The target was a putative phage tail fiber assembly protein from Yersinia.

Target sequence: MSHATDMIGALSDEIEGLEDKDDNIPEKLRTDLKAWKQYRVAVKNIDVSLAPNIEWPVSPEAALTEA

Starting nanobody binder, numbered sequentially: EVQLVESGGGLVQPGGSLRLSCAASGRSISDYVMAWYRQAPGKGRELVAGILPFDVLVYADSVKGRFTISRDNAKNTLYLQMNSLRPEDTAVYYCAALDPDYFRGKIFEEENFDYWGQGTLVTVSS

The predicted pose of the binder on its target:
């Protein structure tokens, strides 16, 4: 299972667990999940007809390491 | 680290089929961008097919509809099913892996792939 899929699953499960207990959900969890889902969308929307000239979307982790 | 070993190459008649395998050890191939490249005599390596995160598949125009890339995560093995083979498919076929997690730039540039197998020869001839 890819790292991105693992991150989405883990963050989703954590948020669902907090919701089931009526606990407060840290905003960072929501923002991180959104960023990983946006990355997934970007990868799935790659125009594969451009191969081999495909520019890779910047992952949430790559975004933390400056260009 | 990951080690890649290709197998399944051989001699086949035009119109025939062949399935290549790339056995990986070290880390799960589900963590990588995996690709098949090939190198015909006197030519550079060219992308044949790739499998990206979320099972996004990429094919070179010359092989679309004839080749299918796939993986079996339980066996940590990448496959290339090659159908309707033609003499111009004759090449050494290589399995390659790239970690996308911190990657920026063009993903299928040959120099960006960190791990390569030794290659397996496919000859398509009468």
């Amino acid at each position: 299972m890819s790292h991105a899929t693992d991150m989405i699953g883990a963050l989703s499960d954590e948020i669902e667990g907090l919701e089931d207990k009526d606990d407060n959900i840290p905003e960072k969890l929501r923002t991180d999940l959104k960023a990983w889902k946006q990355y997934r969308v970007a990868v799935k929307n790659i125009d594969v007809s451009l191969a081999p000239n495909i520019e890779w979307p910047v992952s949430p982790e790559a975004a933390l390491t400056e260009a | 680290e990951v080690q890649l070993v290709e197998s399944g190459g051989g001699l086949v008649q035009p119109g025939g089929s062949l399935r290549l395998s790339c056995a990986a050890s070290g880390r799960s191939i589900s963590d990588y961008v995996m690709a098949w490249y090939r190198q015909a005599p006197g030519k550079g390596r060219e992308l044949v097919a790739g499998i990206l995160p979320f099972d996004v598949l990429v094919y070179a125009d010359s092989v679309k509809g004839r080749f299918t890339i796939s993986r079996d995560n339980a066996k940590n093995t990448l496959y290339l099913q090659m159908n309707s083979l033609r003499p111009e498919d004759t090449a050494v076929y290589y399995c390659a892996a790239l970690d996308p997690d911190y990657f920026r730039g063009k993903i299928f540039e040959e120099e960006n792939f960190d791990y390569w197998g030794q290659g397996t020869l496919v000859t398509v001839s009468s």

All structures and binding outcomes described here were computed rather than measured.

## Trial 1: P53→W/R104→F

For the P53→W/R104→F variant, predicted binding deteriorated sharply. In the starting binder, P53 in CDR2 rested against target W56, while R104 in CDR3 hydrogen-bonded to the backbone of target A62 and T65. Phenylalanine's side chain cannot form such bonds, and tryptophan might have been too bulky, but the variant had no reliable pose to support either explanation.

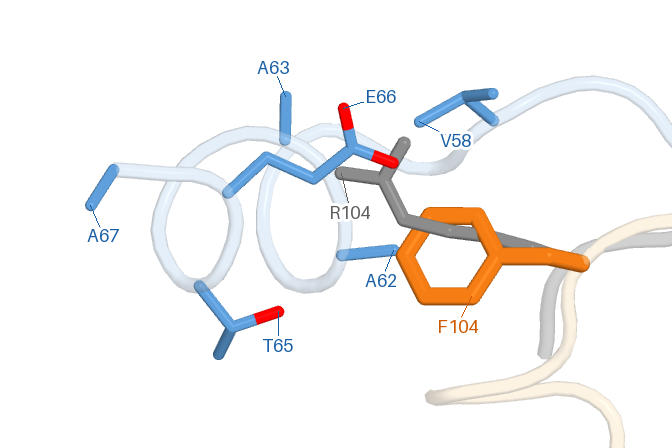
R104→F near target A62, T65 and A67, with the old side chain gray, the new one orange and target residues blue. These views use one predicted model apiece and draw its polar contacts as dashes; the description keeps to bonds found in a majority of the models.

## Trial 2: V56→T/I107→V

Our model estimated that V56→T/I107→V greatly diminished binding. Binder position 56 in CDR2 exchanged contacts with target V43 and K44 for V48, while position 107 in CDR3 still met target I54 and W56. Elsewhere, binder S30 lost target M1 and framework L47 lost target P52. Either threonine's polarity or valine's smaller size could have suited this largely nonpolar surface poorly.

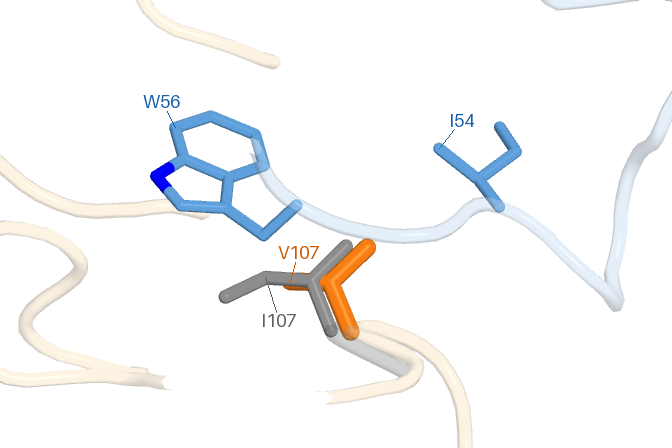
I107→V beside target I54 and W56.

## Trial 3: L57→V

Scoring L57→V predicted poorer binding. Both side chains at this CDR2 position only grazed target V48. However, binder V58 moved from target I54 to A51, and binder F54 lost target A4, suggesting that the β-branched valine acted indirectly by disturbing its neighbors.

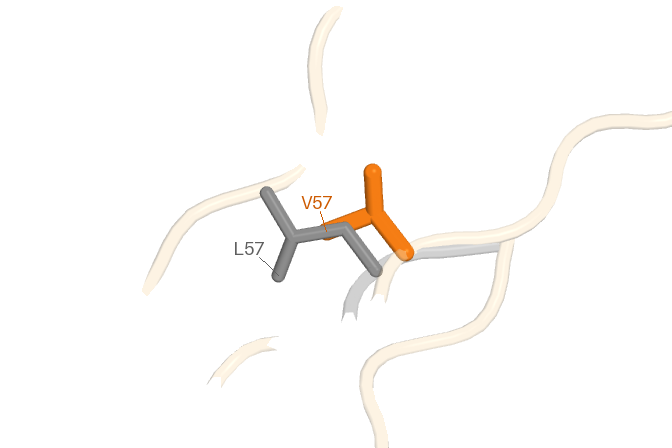
L57→V, with no target residue close enough to be drawn.

## Trial 4: F54→L/Y102→R

For F54→L/Y102→R, the predicted verdict was strongly unfavorable. Binder F54 in CDR2 had nestled among target A4, R40, V43 and K44, and Y102 in CDR3 had lain against target E61 and T65. The variant could not be placed with confidence. Losing either aromatic ring might have removed important packing.

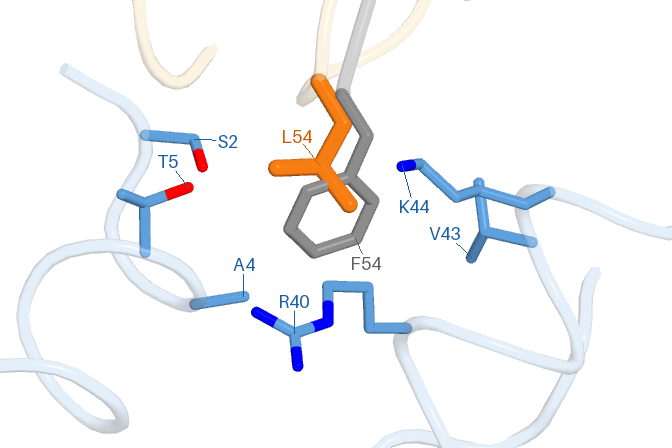
F54→L, laid onto the earlier design's pose, among target A4, R40, V43 and K44.

## Trial 5: I107→P

The bottom line on I107→P was poorer predicted binding. Binder I107 had formed a backbone-to-backbone hydrogen bond with target I54 and packed against I54 and W56. Proline retained only the W56 contact. Because proline lacks an amide hydrogen and constrains the chain, broken backbone pairing was a likely cause.

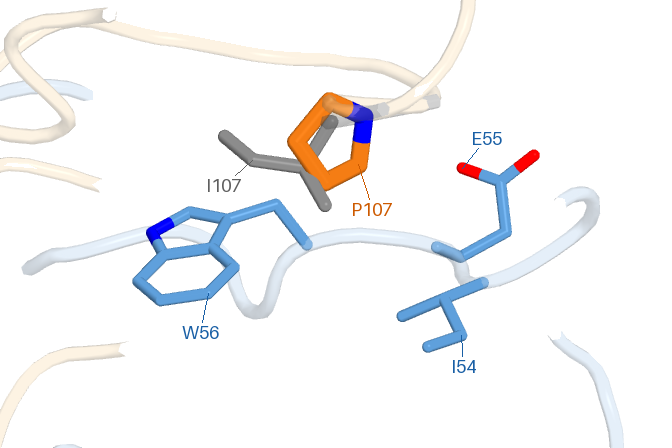
I107→P beside target I54, E55 and W56.

## Trial 6: I107→L

For the I107→L variant, predicted binding persisted essentially unchanged. Leucine gave up packing against target I54 but preserved the backbone hydrogen bond to it and the contact with target W56. The contrast with proline suggested that backbone pairing mattered more here than packing against I54. The starting sequence remained the best design so far.

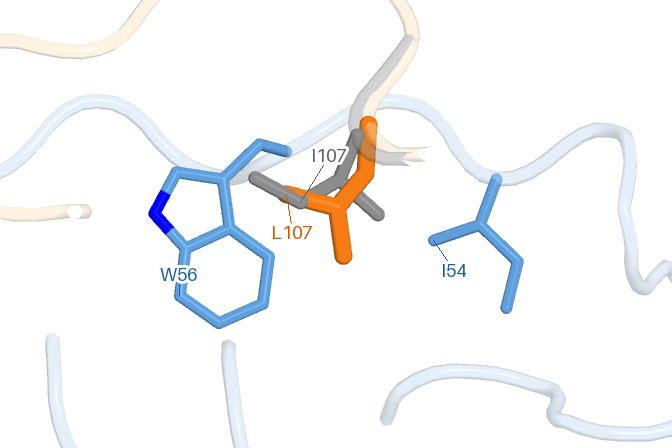
I107→L beside target I54 and W56.

## Trial 7: D31→E

Our model estimated that D31→E boosted binding. This CDR1 residue sat at the edge of the interface, where aspartate brushed target M1, S2 and H3. Glutamate, longer but equally charged, brushed only M1 and S2, so the contacts did not explain the gain. The variant became the best design so far.

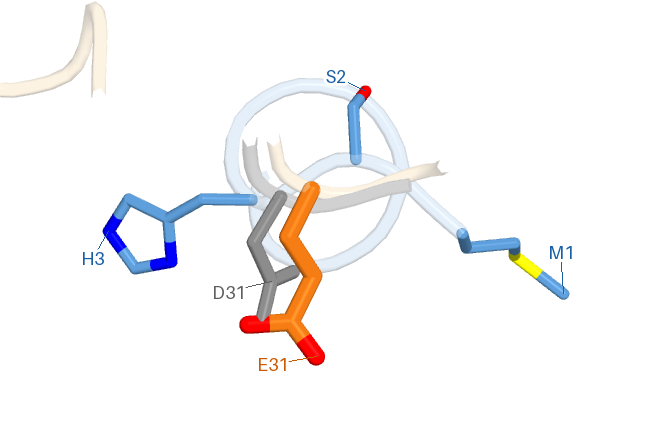
D31→E near target M1, S2 and H3.

## Trial 8: R104→S

Scoring R104→S predicted far poorer binding, and no dependable pose emerged. The binder's arginine had reached the backbone of target A62 and T65 and lain against A67. Serine was probably too short to do the same. Because this replacement stood alone, it pointed to R104 as an anchor for the target's C-terminal end.

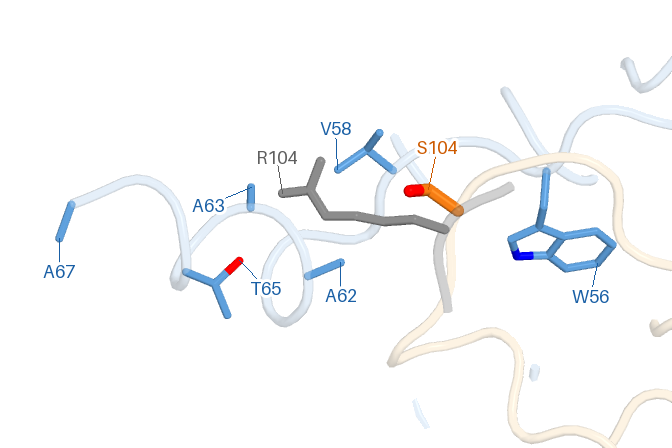
R104→S near target A62, T65 and A67.

## Trial 9: P100→G/R104→S

The computed verdict on P100→G/R104→S was strongly unfavorable, and the pose was uncertain. Besides removing the arginine, this variant removed a CDR3 proline that had touched target W56. Glycine might have loosened the loop, but R104→S alone had already produced a large loss, so the effect of P100→G remained unknown.

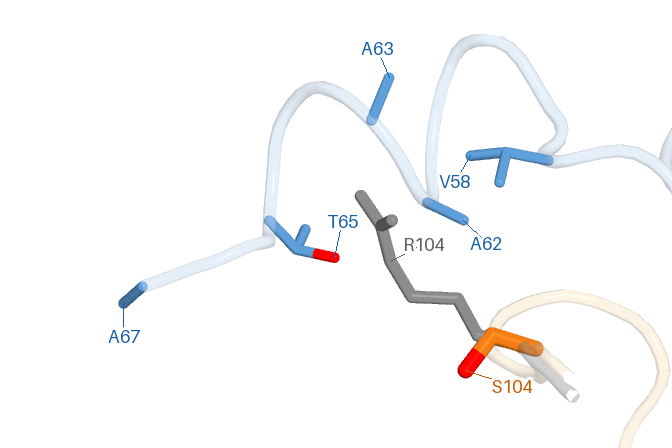
R104→S with target V58, A62, T65 and A67.

## Trial 10: I107→L/F108→R

The bottom line on I107→L/F108→R was much poorer predicted binding. Binder F108 in CDR3 had covered target P52 and I54. In the variant the pose shifted, leaving binder L107 and R108 only skimming that patch. Since I107→L alone had been tolerated, the likelier cause was a charged arginine facing nonpolar residues, although the replacements might have interacted.

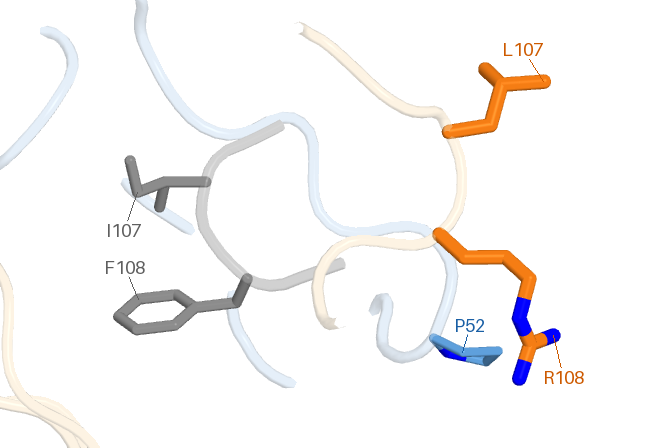
I107→L/F108→R near target P52, with the old binder laid onto the new pose.

## Trial 11: D101→Q/F103→Y

For the D101→Q/F103→Y variant, modelled binding deteriorated greatly. Binder D101 in CDR3 had sat near the like charge of target E61. Glutamine hydrogen-bonded to E61 instead and kept the backbone bond to target S59, while binder Y103 met target W56 as phenylalanine had. These seemingly favorable contacts did not account for the loss, and neither replacement was tested alone.

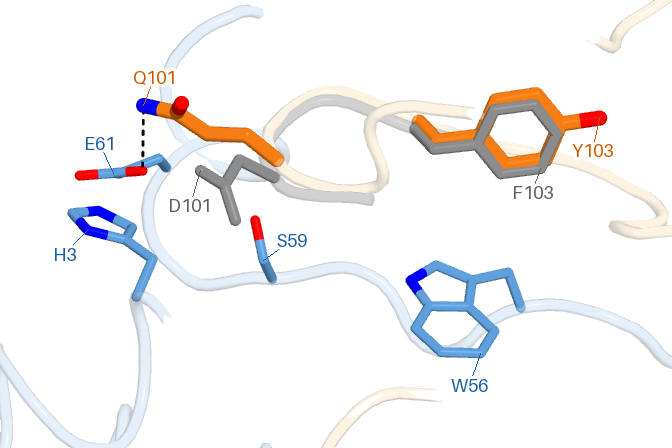
D101→Q/F103→Y with target H3, W56, S59 and E61.

## Trial 12: D99→N/Y102→I

Our model estimated that D99→N/Y102→I boosted binding. In CDR3, position 99 had no lasting target contact before or after, while I102 kept tyrosine's contact with target E61 but not T65. Removing a negative charge might have helped against this acidic target, or the smaller isoleucine might have fitted better. The effects were not separated, and both replacements joined E31 in the best design so far.

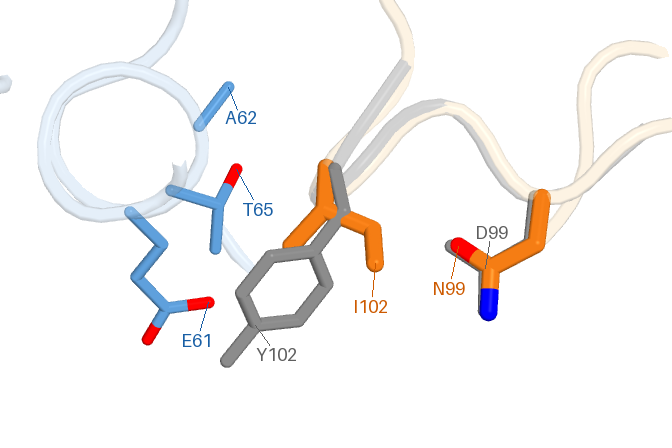
D99→N/Y102→I with target E61, A62 and T65.

## Trial 13: E31→D/I107→L

Scoring E31→D/I107→L predicted poorer binding. Binder position 31 remained in only faint contact with the target's N-terminus, and L107 again kept its backbone bond to target I54 while losing the packing there. Trials 6 and 7 suggested that the return to aspartate was responsible, though the contacts offered no reason.

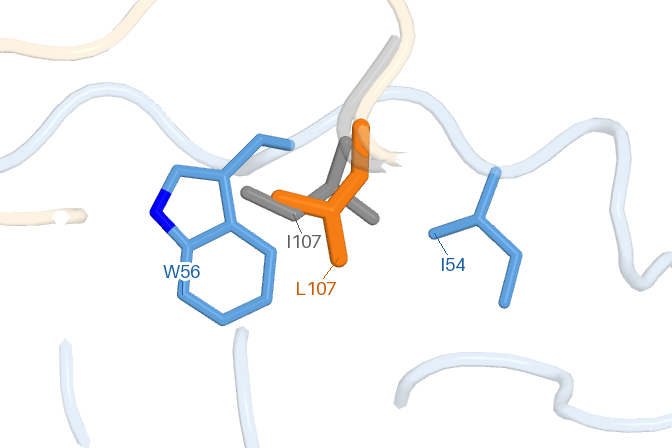
I107→L next to target I54 and W56.

## Trial 14: P53→L/K106→R

For P53→L/K106→R, the predicted verdict was favorable. Binder L53 kept proline's contact with target W56 and also reached Y39. In CDR3, K106 had only grazed target N53, I54 and E55, whereas arginine lay against N53 and hydrogen-bonded to it. Binder V33 also regained target W56, and binder V56 regained target V43. Broader hydrophobic packing, the new hydrogen bond or both could have helped. The pair was carried forward into the best design so far.

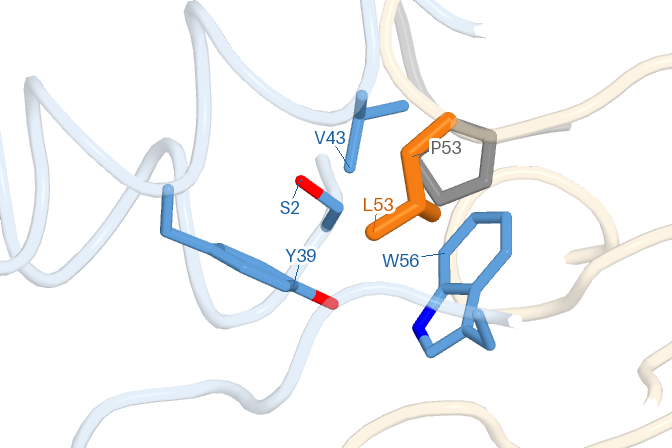
P53→L among target S2, Y39, V43 and W56.

## Trial 15: Y59→F

The bottom line on Y59→F was that predicted binding was about the same. Either ring at this CDR2 position made only glancing contact with target A51, so the hydroxyl apparently contributed little. The best design so far kept its tyrosine.

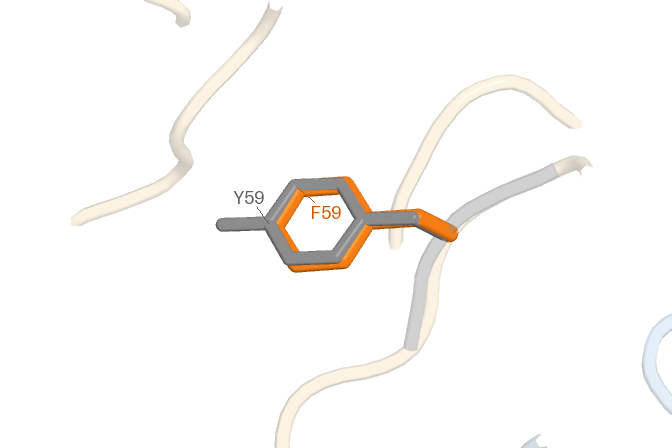
Y59→F, with no target residue near enough to be shown.

## Trial 16: L52→F/I107→L

For the L52→F/I107→L variant, predicted binding fell steeply, and no trustworthy pose was found. Binder L52 in CDR2 and I107 had both pressed against target W56. Given the earlier tolerance of I107→L, crowding by the larger phenylalanine was plausible, although L52→F was not tested alone.

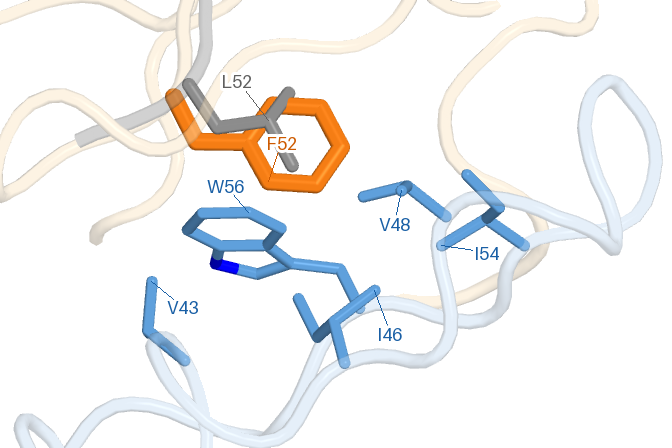
L52→F among target V43, I46, V48, I54 and W56.

## Trial 17: G105→A

Our model estimated that G105→A severely diminished binding. This CDR3 position kept its backbone hydrogen bond with target W56, but binder V33 and P100 lost their packing against that residue, and binder D101 lost its bond to target S59. Binder F103 gained contacts with target P57 and V58. Glycine permits tight spacing and backbone angles that alanine disfavors, so the added methyl group probably distorted the loop.

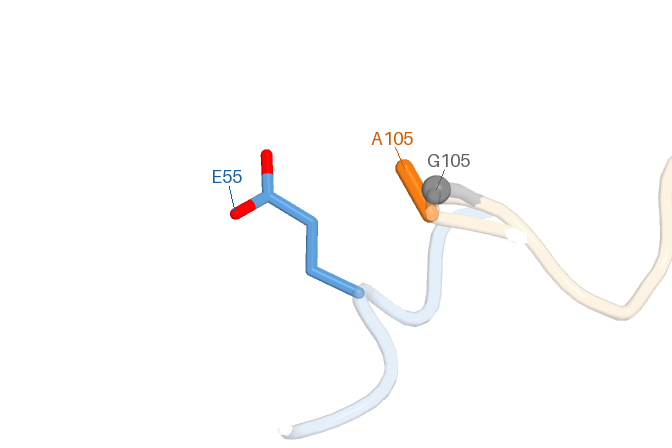
G105→A beside target E55.

## Trial 18: F54→Y

Scoring F54→Y predicted far poorer binding. Tyrosine stayed against target R40, V43 and K44 and formed a hydrogen bond to S2, but lost A4. Among other shifts, binder S30 lost its bond to target M1, and binder L53 moved from target Y39 to V43. Accommodating the hydroxyl seemed to cost more than the new bond returned.

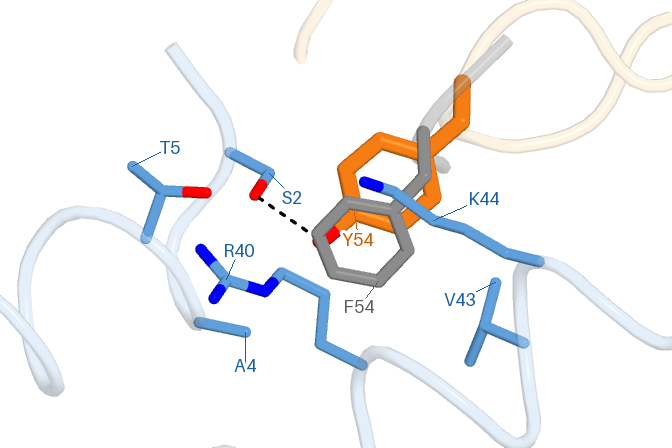
F54→Y among target S2, A4, R40, V43 and K44.

## Trial 19: L52→W/I107→S

The computed verdict on L52→W/I107→S was strongly unfavorable. Both original binder residues had packed against target W56, and the variant had no convincing pose. Tryptophan might have overfilled the space, or the small, polar serine might have left target I54 and W56 poorly covered. Neither replacement was kept.

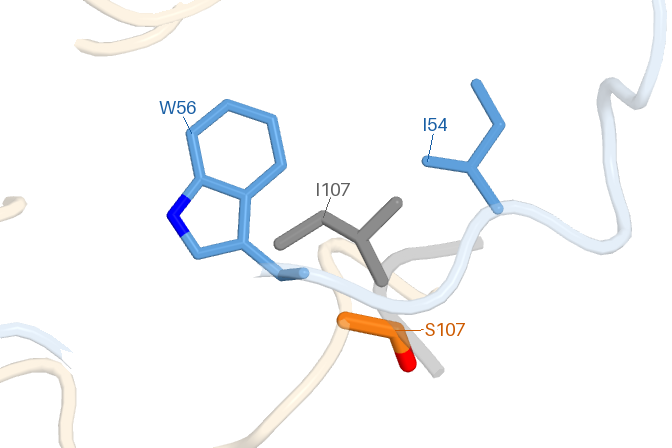
I107→S beside target I54 and W56.

## The resulting design

The best design overall came from trial 14 and carried D31→E/P53→L/D99→N/Y102→I/K106→R. Its predicted binding was far better than that of the starting nanobody, and its interface was modelled with confidence.

Final sequence: EVQLVESGGGLVQPGGSLRLSCAASGRSISEYVMAWYRQAPGKGRELVAGILLFDVLVYADSVKGRFTISRDNAKNTLYLQMNSLRPEDTAVYYCAALNPDIFRGRIFEEENFDYWGQGTLVTVSS

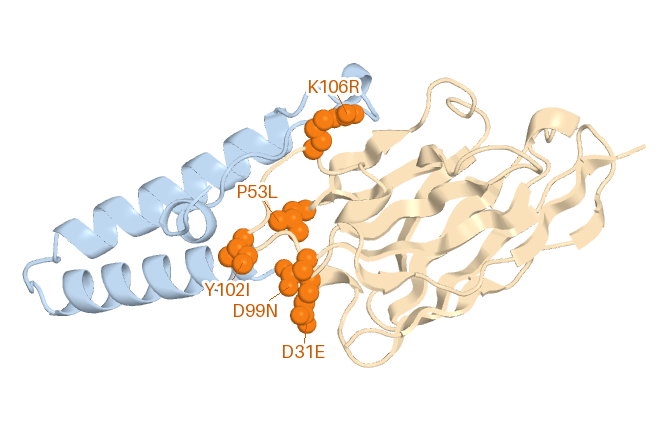
The whole final complex, with the target pale blue, the binder pale orange and the side chains that differ from the start as orange spheres.

The predictions favored a binder that surrounded target W56 with nonpolar side chains, here V33, L52, L53, P100, F103 and I107, and paired its backbone with target W56 and I54 through G105 and I107. They favored glycine at binder position 105, isoleucine or leucine at 107, phenylalanine at 54 against target R40, V43 and K44, and arginine at 104 to reach the backbone of target A62 and T65. Binder F108 supplied nonpolar cover for target P52 and I54. At the binder's edge, glutamate was preferred at 31 and leucine at 57, while L53 with R106, and N99 with I102, were supported only as pairs.

The predictions argued against placing proline at binder position 107, alanine at 105, a ring hydroxyl at 54 or a short side chain at 104. Less certainly, because the evidence came from paired replacements, they also disfavored an aromatic residue at 52 and a positive charge at 108.